# Reading the D-Ala-D-Ala Dipeptidase Surface Through a Helical Binder

## The surface to be covered

The patch of target considered here is built mostly from loops, with a short stretch of strand and the ends of a few helices at its edges. It mixes three kinds of chemistry: a greasy, proline-containing loop, a cluster of acidic residues, and a basic residue close to tyrosine and glutamine side chains. The target is D-alanyl-D-alanine dipeptidase from Alteromonadales, an enzyme that cleaves the D-alanyl-D-alanine dipeptide. The binder is a small helical protein of 93 residues.

Everything below is computed: no protein described here has been made or tested, and the structures and binding effects alike are predictions.

Target sequence: MKNCINIAFVLSFTMSFYCDANQSIPNDFVTINTFIPEALFDIKYHSKDNFVGEVIDGYNADKCILHKAAANALMSAYRQARDAKLNLKIFDCYRPQRAVNHFIRWVNDLNNTATKHNYYPNLAKNSLLGPYIAAKSGHSRGSTLDLTLVKKVNGQWQELDMGSAFDLFDPLSNTENSNISELQRKNRLLLKKIMIEAGFLDYDMEWWHFTLKNQAYPNHYFDFEVL

Starting binder sequence: MTADELMEEFLDRLAQATSPEEADRLAEAAAERLERSDLMYLMFRVAAEAAERSGSPSIAAKQARFVEEMRRFSGKEDIAALRKAFLRFLGSL

Folding the sequences together gives this model.
């Protein structure tokens, strides 16, 4: 007589182990869309308007998610922008590790150059790995975001001229690049000032990129979905 | 000579350096002539080329660790710290 363990019980147990790969959204993370509802959101990786040219793995909603400490700091930056008659436009926040893995697959697919003209016109695709694309991203720790400033022109929010678009992978996107105009430099330094005074640190190579100085999870890379 | 042309010159010389001491002298010379962000870009490019040329998973892992460290530097970190991190990577090859 075969000792048959209940196959349904065994399959349920094994499915539970395999399904446990997805992380729940931690209760100390905040959806900025509801916390700062008057900010603008253009979550590029939930659209085809990005350097990969498709919706990125793990982006299932047009949402900015941050750890609550970064959310509170961002509220301070938001108030300072509003006092200057500006607003924030947010391009990315928490980025799931699966999204970063999607970028790695893309950068290693050297034959796919469809977005070169708009995102890396002056660089070989394999040179993006390191300065612009990495196997681990600070965004996956929950305290990093990418943003710009907007001003109201004829009743419409319009981005300040920063001298390069979000995700232009080029030395031109270095915050203090010597080839940008004085107006573009002023606008980049205004964003930097607002974010630094709110408790963020800049990244020299990307004028849009800021990380909270005192991160709650400085060494943990999350992989829960943006919902 | 433009900053871009100067940066490519240092990239070529650093990629061909035969000792940590030669790499340190070249990194110092680059730091005297390049803005901080261009120096960071140079260091990323050299590390990526070293990892690619080696074909080694171990070197690729060290390059990834270096990239993670470099991406944590902010505008308040001094050039000496950047050079020290870069030379630590080169010494581990």
């Amino acid at each position: 007589m075969k000792n048959c363990i209940n196959i349904a019980f065994v399959l349920s147990f094994t499915m539970s182990f395999y399904c446990d790969a997805n992380q729940s959204i931690p209760n100390d993370f905040v959806t900025i869309n509801t916390f700062i509802p008057e900010a603008l959101f253009d979550i590029k990786y939930h659209s085809k308007d990005n350097f990969v040219g498709e919706v990125i793995d793990g982006y299932n909603a047009d949402k900015c998610i941050l750890h609550k400490a970064a959310a509170n700091a961002l509220m301070s930056a938001y108030r300072q922008a509003r006092d200057a008659k500006l607003n924030l436009k947010i391009f990315d926040c928490y980025r799931p590790q699966r999204a970063v893995n999607h970028f790695i697959r893309w950068v290693n697919d050297l034959n796919n150059t469809a977005t070169k003209h708009n995102y890396y016109p002056n660089l070989a695709k394999n040179s993006l790995l390191g300065p612009y694309i990495a196997a681990k991203s600070g965004h996956s720790r929950g305290s990093t975001l990418d943003l710009t400033l907007v001003k109201k022109v004829n009743g419409q929010w319009q981005e300040l001229d920063m001298g390069s678009a979000f995700d232009l992978f080029d030395p031109l996107s270095n915050t203090e690049n010597s080839n940008i105009s004085e107006l573009q430099r002023k606008n980049r330094l205004l964003l930097k000032k607002i974010m630094i005074e709110a408790g963020f640190l800049d990244y020299d190579m990307e004028w849009w990129h800021f990380t909270l100085k005192n991160q709650a999870y400085p060494n943990h890379y999350f992989d829960f979905e943006v919902l | 000579m433009t900053a871009d042309e100067l940066m490519e010159e240092f990239l070529d010389r650093l990629a061909q350096a035969t000792s940590p001491e030669e790499a340190d002298r070249l990194a110092e010379a680059a730091a005297e002539r390049l803005e901080r962000s261009d120096l960071m870009y140079l260091m990323f490019r050299v590390a990526a080329e070293a990892a690619e040329r080696s074909g080694s998973p171990s070197i690729a892992a060290k390059q990834a660790r270096f990239v993670e460290e470099m991406r944590r530097f902010s505008g308040k970190e001094d050039i000496a710290a950047l050079r020290k991190a870069f030379l630590r990577f080169l010494g581990s090859l």

In the starting model, two binder helices do most of the work. On helix 3, R36 forms a salt bridge with target D204, S37 hydrogen-bonds to N174, and M40, Y41 and F44 lie against a surface that includes P131 and M205. On helix 4, V67 rests on G130, E68 hydrogen-bonds to Y221, R71 reaches the backbone of P131, and R72 reaches Y221 and the backbone of P218. R72 also sits near target R141, which carries the same charge.

## Around the P131 loop

Trial 1 makes the substitution Y41→H on helix 3. The Y41→H variant's affinity for the target is estimated to be higher than that of the starting design, so it becomes the template. Y41 packs on target P131 and M205, whereas H41 only grazes them, and S37 loses its packing on D204. These contacts do not explain the predicted gain.

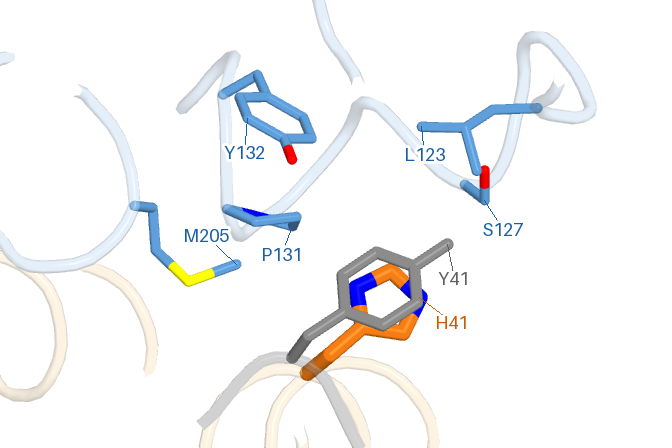
Y41→H near target P131, Y132 and M205, with the old side chain in gray, the new one in orange and the target's residues in blue. Here and below, any dashes link polar atoms that lie close in one sampled model; the text goes by what most predictions agree on, which may be fewer bonds.

Trial 2 tests R71→K on helix 4. Variant R71→K on the binder; predicted affinity is greatly decreased relative to the template, which stays in place. R71 hydrogen-bonds to the backbone of target P131 and packs on Y203. Lysine keeps the positive charge but has fewer groups for hydrogen bonding, a possible reason for the loss. The model offers no reliable placement for K71.

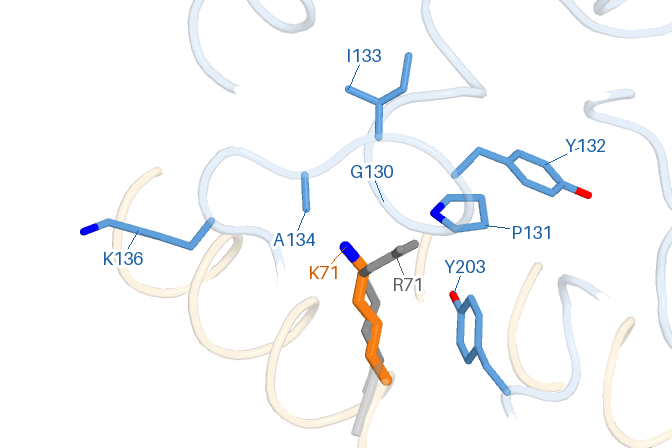
R71→K, laid onto the earlier design's pose, near target P131 and Y203.

Trial 3 moves one residue along, with R72→Q. Introducing R72→Q into the binder is predicted to decrease its affinity for the target by a wide margin, and the template is kept. R72 hydrogen-bonds to Y221 and to the backbone of P218, despite the like charge of nearby R141. The shorter glutamine may not reach both partners, but its modelled position is too uncertain to say.

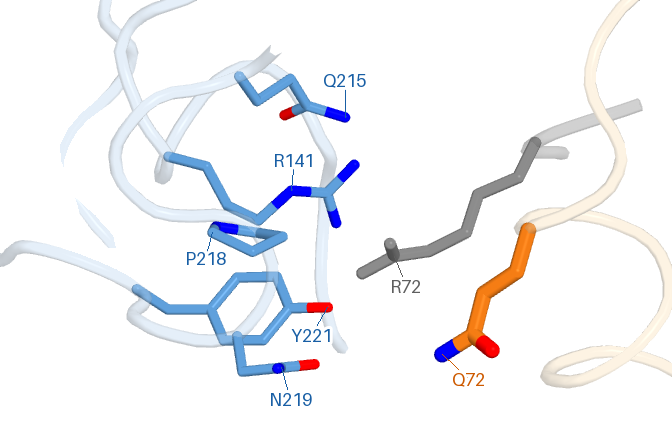
R72→Q near target R141, P218 and Y221.

Trial 4 substitutes V67→L, also on helix 4. The V67→L variant's affinity for the target is estimated to be far lower than that of the template, which is unchanged. V67 packs on target G130. Leucine is equally greasy but larger, so crowding is a plausible cause, though the interface of this variant cannot be read with confidence.

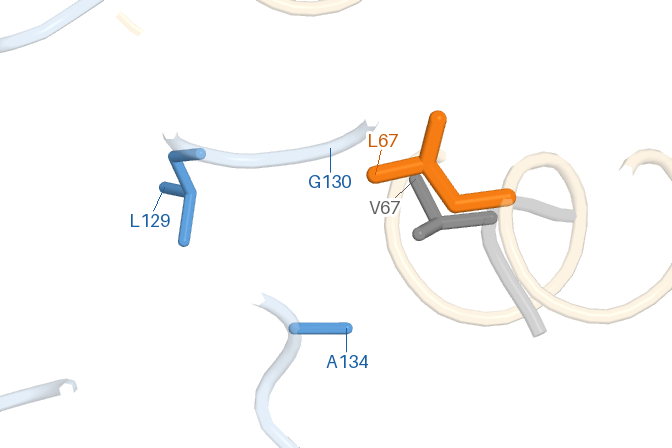
V67→L near target L129, G130 and A134.

## From D204 to R141

Trial 5 combines E35→G/M40→R/E68→D. The variant's predicted affinity is close to that of the template, which is retained. E35 has no steady contact, and neither does G35. M40 packs on target D204; R40 forms a salt bridge with D204 and packs on Y203 and M205. E68 hydrogen-bonds to Y221, and D68 keeps that bond while adding a salt bridge with R141. Against this, S37 loses its hydrogen bond to N174, and the backbone of G75 loses one to D204. These losses may offset the new charge pairs.

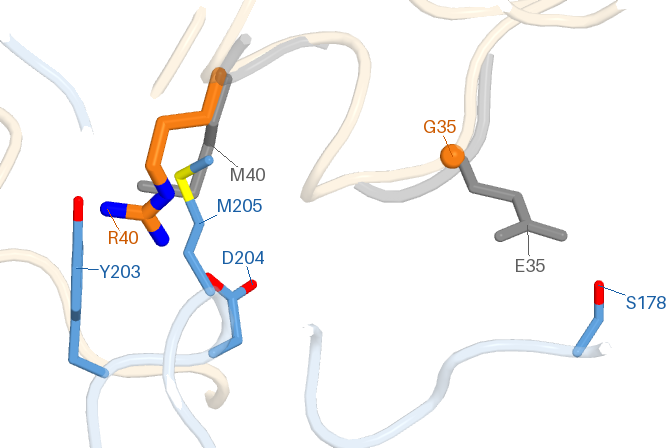
M40→R and E35→G near target Y203, D204 and M205.

Trial 6 combines E35→Q/R36→N/R71→K. Variant E35→Q/R36→N/R71→K on the binder; predicted affinity is much decreased relative to the template, which stands. R36 holds a salt bridge with target D204, which an uncharged asparagine cannot replace. R71→K alone also fares much worse in this template, so the damage cannot be assigned to R36→N. No dependable pose emerges for the new side chains.

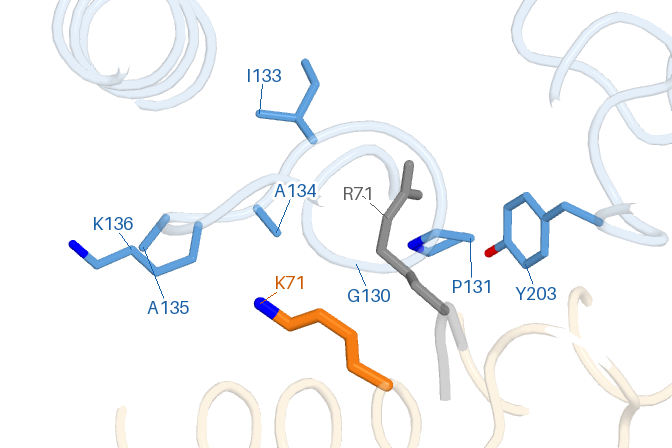
R71→K, one of the trial's three substitutions, near target P131 and Y203.

Trial 7 returns to position 72 with R72→N. Introducing R72→N into the binder is expected to decrease its affinity for the target strongly, and the template does not change. The arginine's hydrogen bonds to Y221 and the backbone of P218 are again at stake. Asparagine is shorter still than glutamine, so lost reach is a reasonable inference, although the model leaves N72 unresolved.

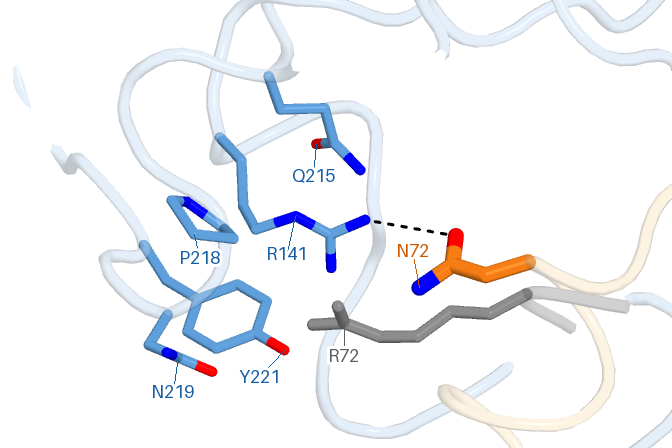
R72→N near target R141, P218 and Y221.

Trial 8 combines R36→K/S37→P/E68→D. The variant's affinity for the target is estimated to be higher than that of the template, and it becomes the new one. K36 keeps both the packing and the salt bridge with target D204, as its matching charge allows. P37 still packs on N174 but gives up serine's hydrogen bond to it, and D68 keeps the bond to Y221. M40 no longer packs on D204. The contacts do not show which substitution helps.

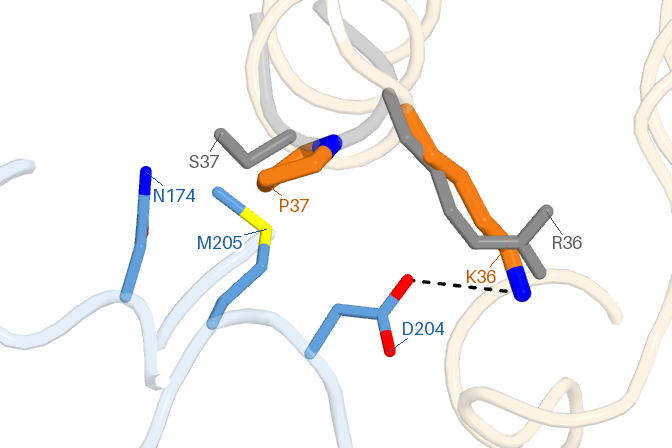
S37→P and R36→K near target N174, D204 and M205.

## Under F44 and beside Y203

Trial 9 substitutes F44→D on helix 3. Variant F44→D on the binder; predicted affinity is sharply decreased relative to the template, which is kept. F44 packs on target G130, P131 and M205. Aspartate puts a small, charged group where a large aromatic one meets a largely nonpolar surface, which probably accounts for the loss. The variant's own binding pose is not well defined.

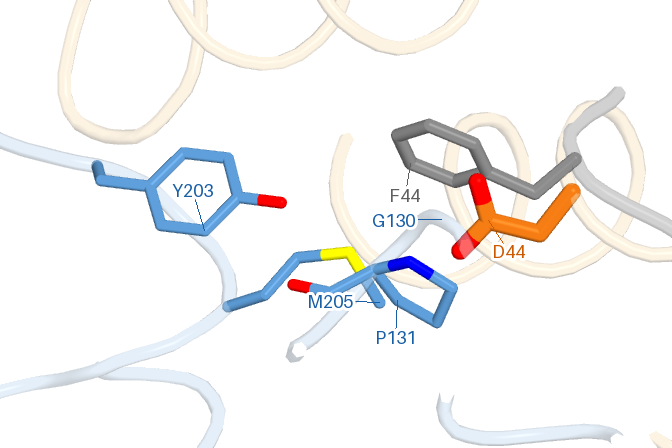
F44→D, laid onto the earlier design's pose, near target G130, P131 and M205.

Trial 10 makes M70→S on helix 4. Introducing M70→S into the binder is predicted to increase its affinity for the target, and the variant becomes the template. M70 makes only slight contact with target Y203, and S70 makes none that lasts, so any benefit is probably indirect. Elsewhere, M40 gains packing on Y203, R45 on P131 and D68 on Y221. V67 loses its packing on G130, R71 a hydrogen bond to the backbone of G130, and the backbone of G75 one to D202.

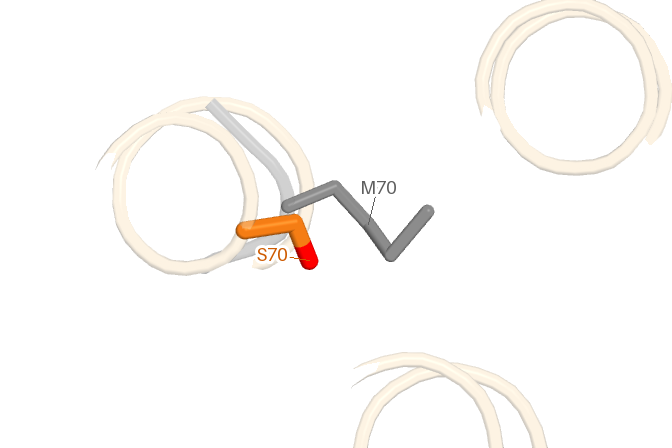
M70→S, with no target residue close enough to be drawn.

Trial 11 pairs P37→R/R45→K on helix 3. The variant's affinity for the target is estimated to be far lower than that of the template, which remains. P37 packs on target N174 and D204, and R45 packs on P131. R45→K conserves charge while P37→R adds both charge and bulk, but the two are not tested apart, and the model is too unsure of its pose to separate them.

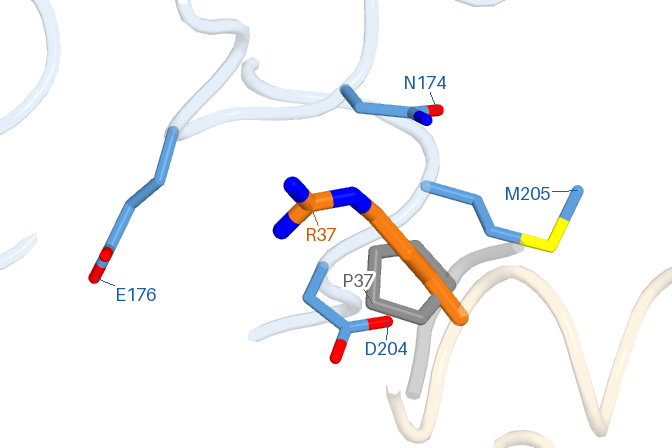
P37→R near target N174, E176, D204 and M205.

Trial 12 combines K36→I/P37→S/A64→S. Variant K36→I/P37→S/A64→S on the binder; predicted affinity is heavily decreased relative to the template, which is unaltered. Isoleucine cannot form K36's salt bridge with target D204, a likely contributor. P37 packs on N174 and D204, while A64 lightly touches A135 and K136. With all three changed together and no confident placement, the blame stays shared.

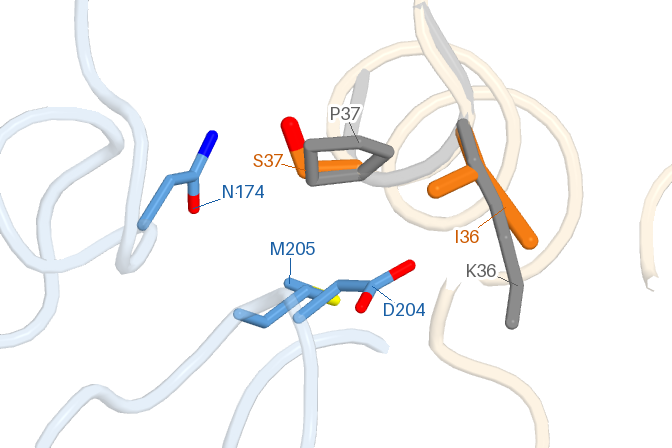
P37→S and K36→I, laid onto the earlier design's pose, near target N174, D204 and M205.

## The R141 and Y203 neighborhood

Trial 13 repeats R72→Q, now in a template that carries K36, P37, D68 and S70. Introducing R72→Q into the binder is here predicted to increase its affinity for the target, and the variant becomes the template. R72 hydrogen-bonds to the backbone of P218 but no longer to Y221, and it still sits near like-charged R141. Q72 instead hydrogen-bonds to R141 and Q215. Swapping a charge clash for a neutral partner plausibly helps, even though S74 loses its packing on L201.

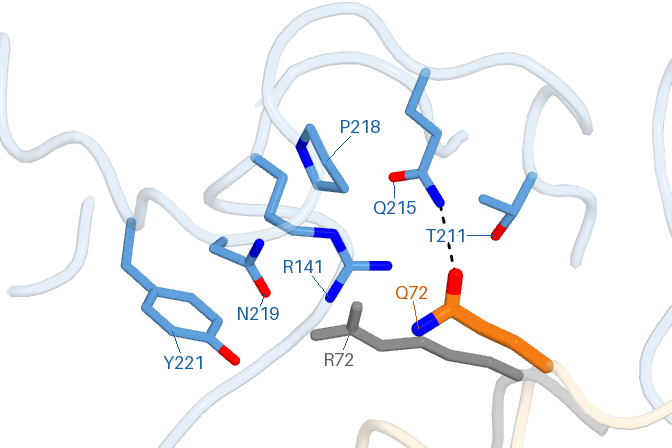
R72→Q near target R141, Q215, P218 and Y221.

Trial 14 repeats R71→K in this newer template. The R71→K variant's affinity for the target is estimated to be close to that of the template, which is retained. R71 packs on target Y203 and forms a salt bridge with E206; K71 keeps only the packing. The arginine no longer bonds to the backbone of P131 here, which may be why lysine costs less than before.

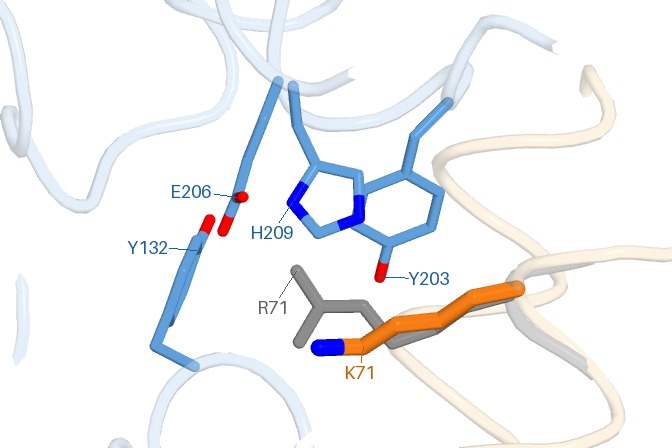
R71→K near target Y132, Y203, E206 and H209.

Trial 15 substitutes D68→N. Variant D68→N on the binder; predicted affinity is greatly decreased relative to the template, which holds. D68 forms a salt bridge with target R141 and hydrogen-bonds to Y221 and the backbone of G138. N68 keeps those hydrogen bonds and adds one to the backbone of K136, but without a charge it cannot keep the salt bridge, the likeliest reason for the drop. Q72 also loses its bond to R141, A64 its packing on A135, and R71 its salt bridge with E206, while R71 gains a hydrogen bond to Y203.

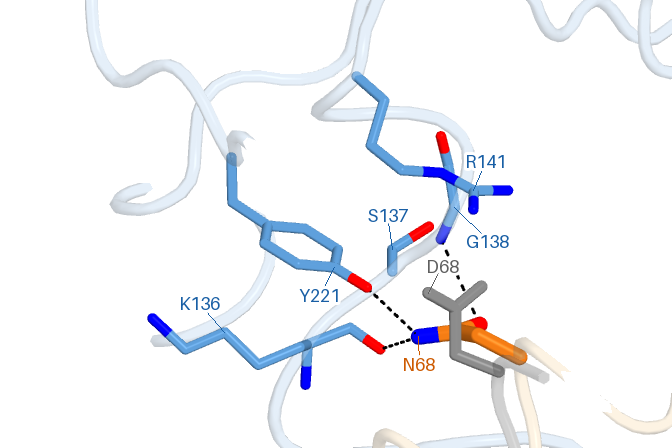
D68→N near target K136, G138, R141 and Y221.

Trial 16 substitutes F44→W. Introducing F44→W into the binder is predicted to decrease its affinity for the target severely, and the template is kept. W44 still packs on target G130, P131 and M205, and R71 gains hydrogen bonds to Y203 and the backbone of P131. Yet P37 loses its packing on N174 and D204, and M40 its packing on Y203. The larger aromatic ring may push these neighbors out of place.

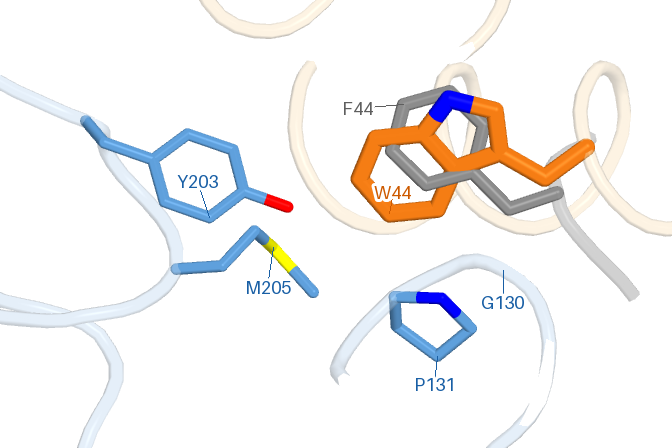
F44→W near target G130, P131, Y203 and M205.

Trial 17 combines D4→Q/R71→K. The variant's affinity for the target is estimated to be higher than that of the template, and it is carried forward. K71 again packs on target Y203 without the salt bridge to E206. Position 4, on helix 1, has no steady target contact before or after. Since R71→K alone is predicted to be neutral in this template, the gain points to D4→Q or to the pair together; the contacts do not explain it.

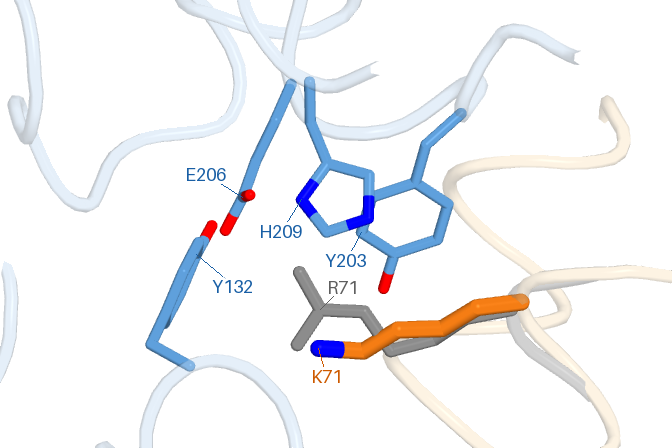
R71→K near target Y132, Y203, E206 and H209.

## The assembled interface

The design from trial 17 is the overall best, with a predicted affinity far above that of the starting design. It differs from the start by D4→Q/R36→K/S37→P/Y41→H/E68→D/M70→S/R71→K/R72→Q.

Final binder sequence: MTAQELMEEFLDRLAQATSPEEADRLAEAAAERLEKPDLMHLMFRVAAEAAERSGSPSIAAKQARFVDESKQFSGKEDIAALRKAFLRFLGSL

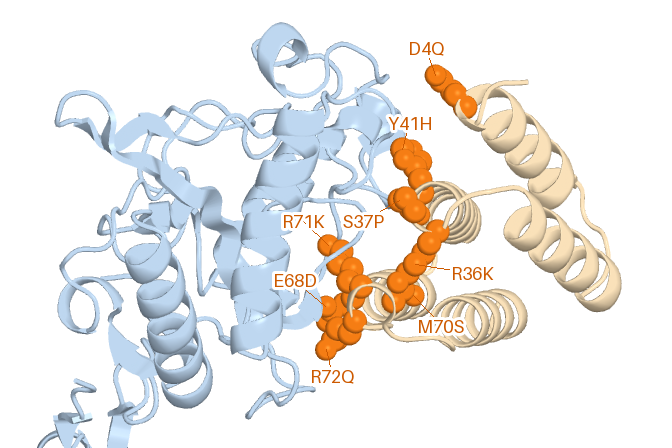
The whole final complex, with the target in pale blue, the binder in pale orange and the side chains that differ from the start as orange spheres.

## What this target wants from a binder

The predictions favor a large but not oversized aromatic at position 44, against target G130, P131 and M205: phenylalanine suits, while aspartate and tryptophan both fare far worse. Nearby, they favor valine over leucine at 67 and histidine over tyrosine at 41, the latter for reasons the contacts leave open.

Facing target D204, they favor a positive charge at position 36, where arginine and lysine both serve. Neutral replacements appear only in poor combinations, so that lesson is likely rather than isolated. Proline at 37 belongs to the best design, but its own contribution is never separated.

Facing target R141, the predictions favor an acid at position 68, with aspartate able to pair with R141 and bond to Y221; its neutral counterpart, asparagine, is costly. Position 72 depends on its surroundings: glutamine does poorly in the early template and well in the later one, where it bonds to R141 and Q215. Position 71 is similar, with lysine costly early and tolerated later, packing on Y203.

What to avoid, then, is charge buried against the P131 loop, extra bulk where the fit is already close, and loss of the charges that pair with D204 and R141. A substitution that fails in one template may also merit a second trial once its neighbors have changed.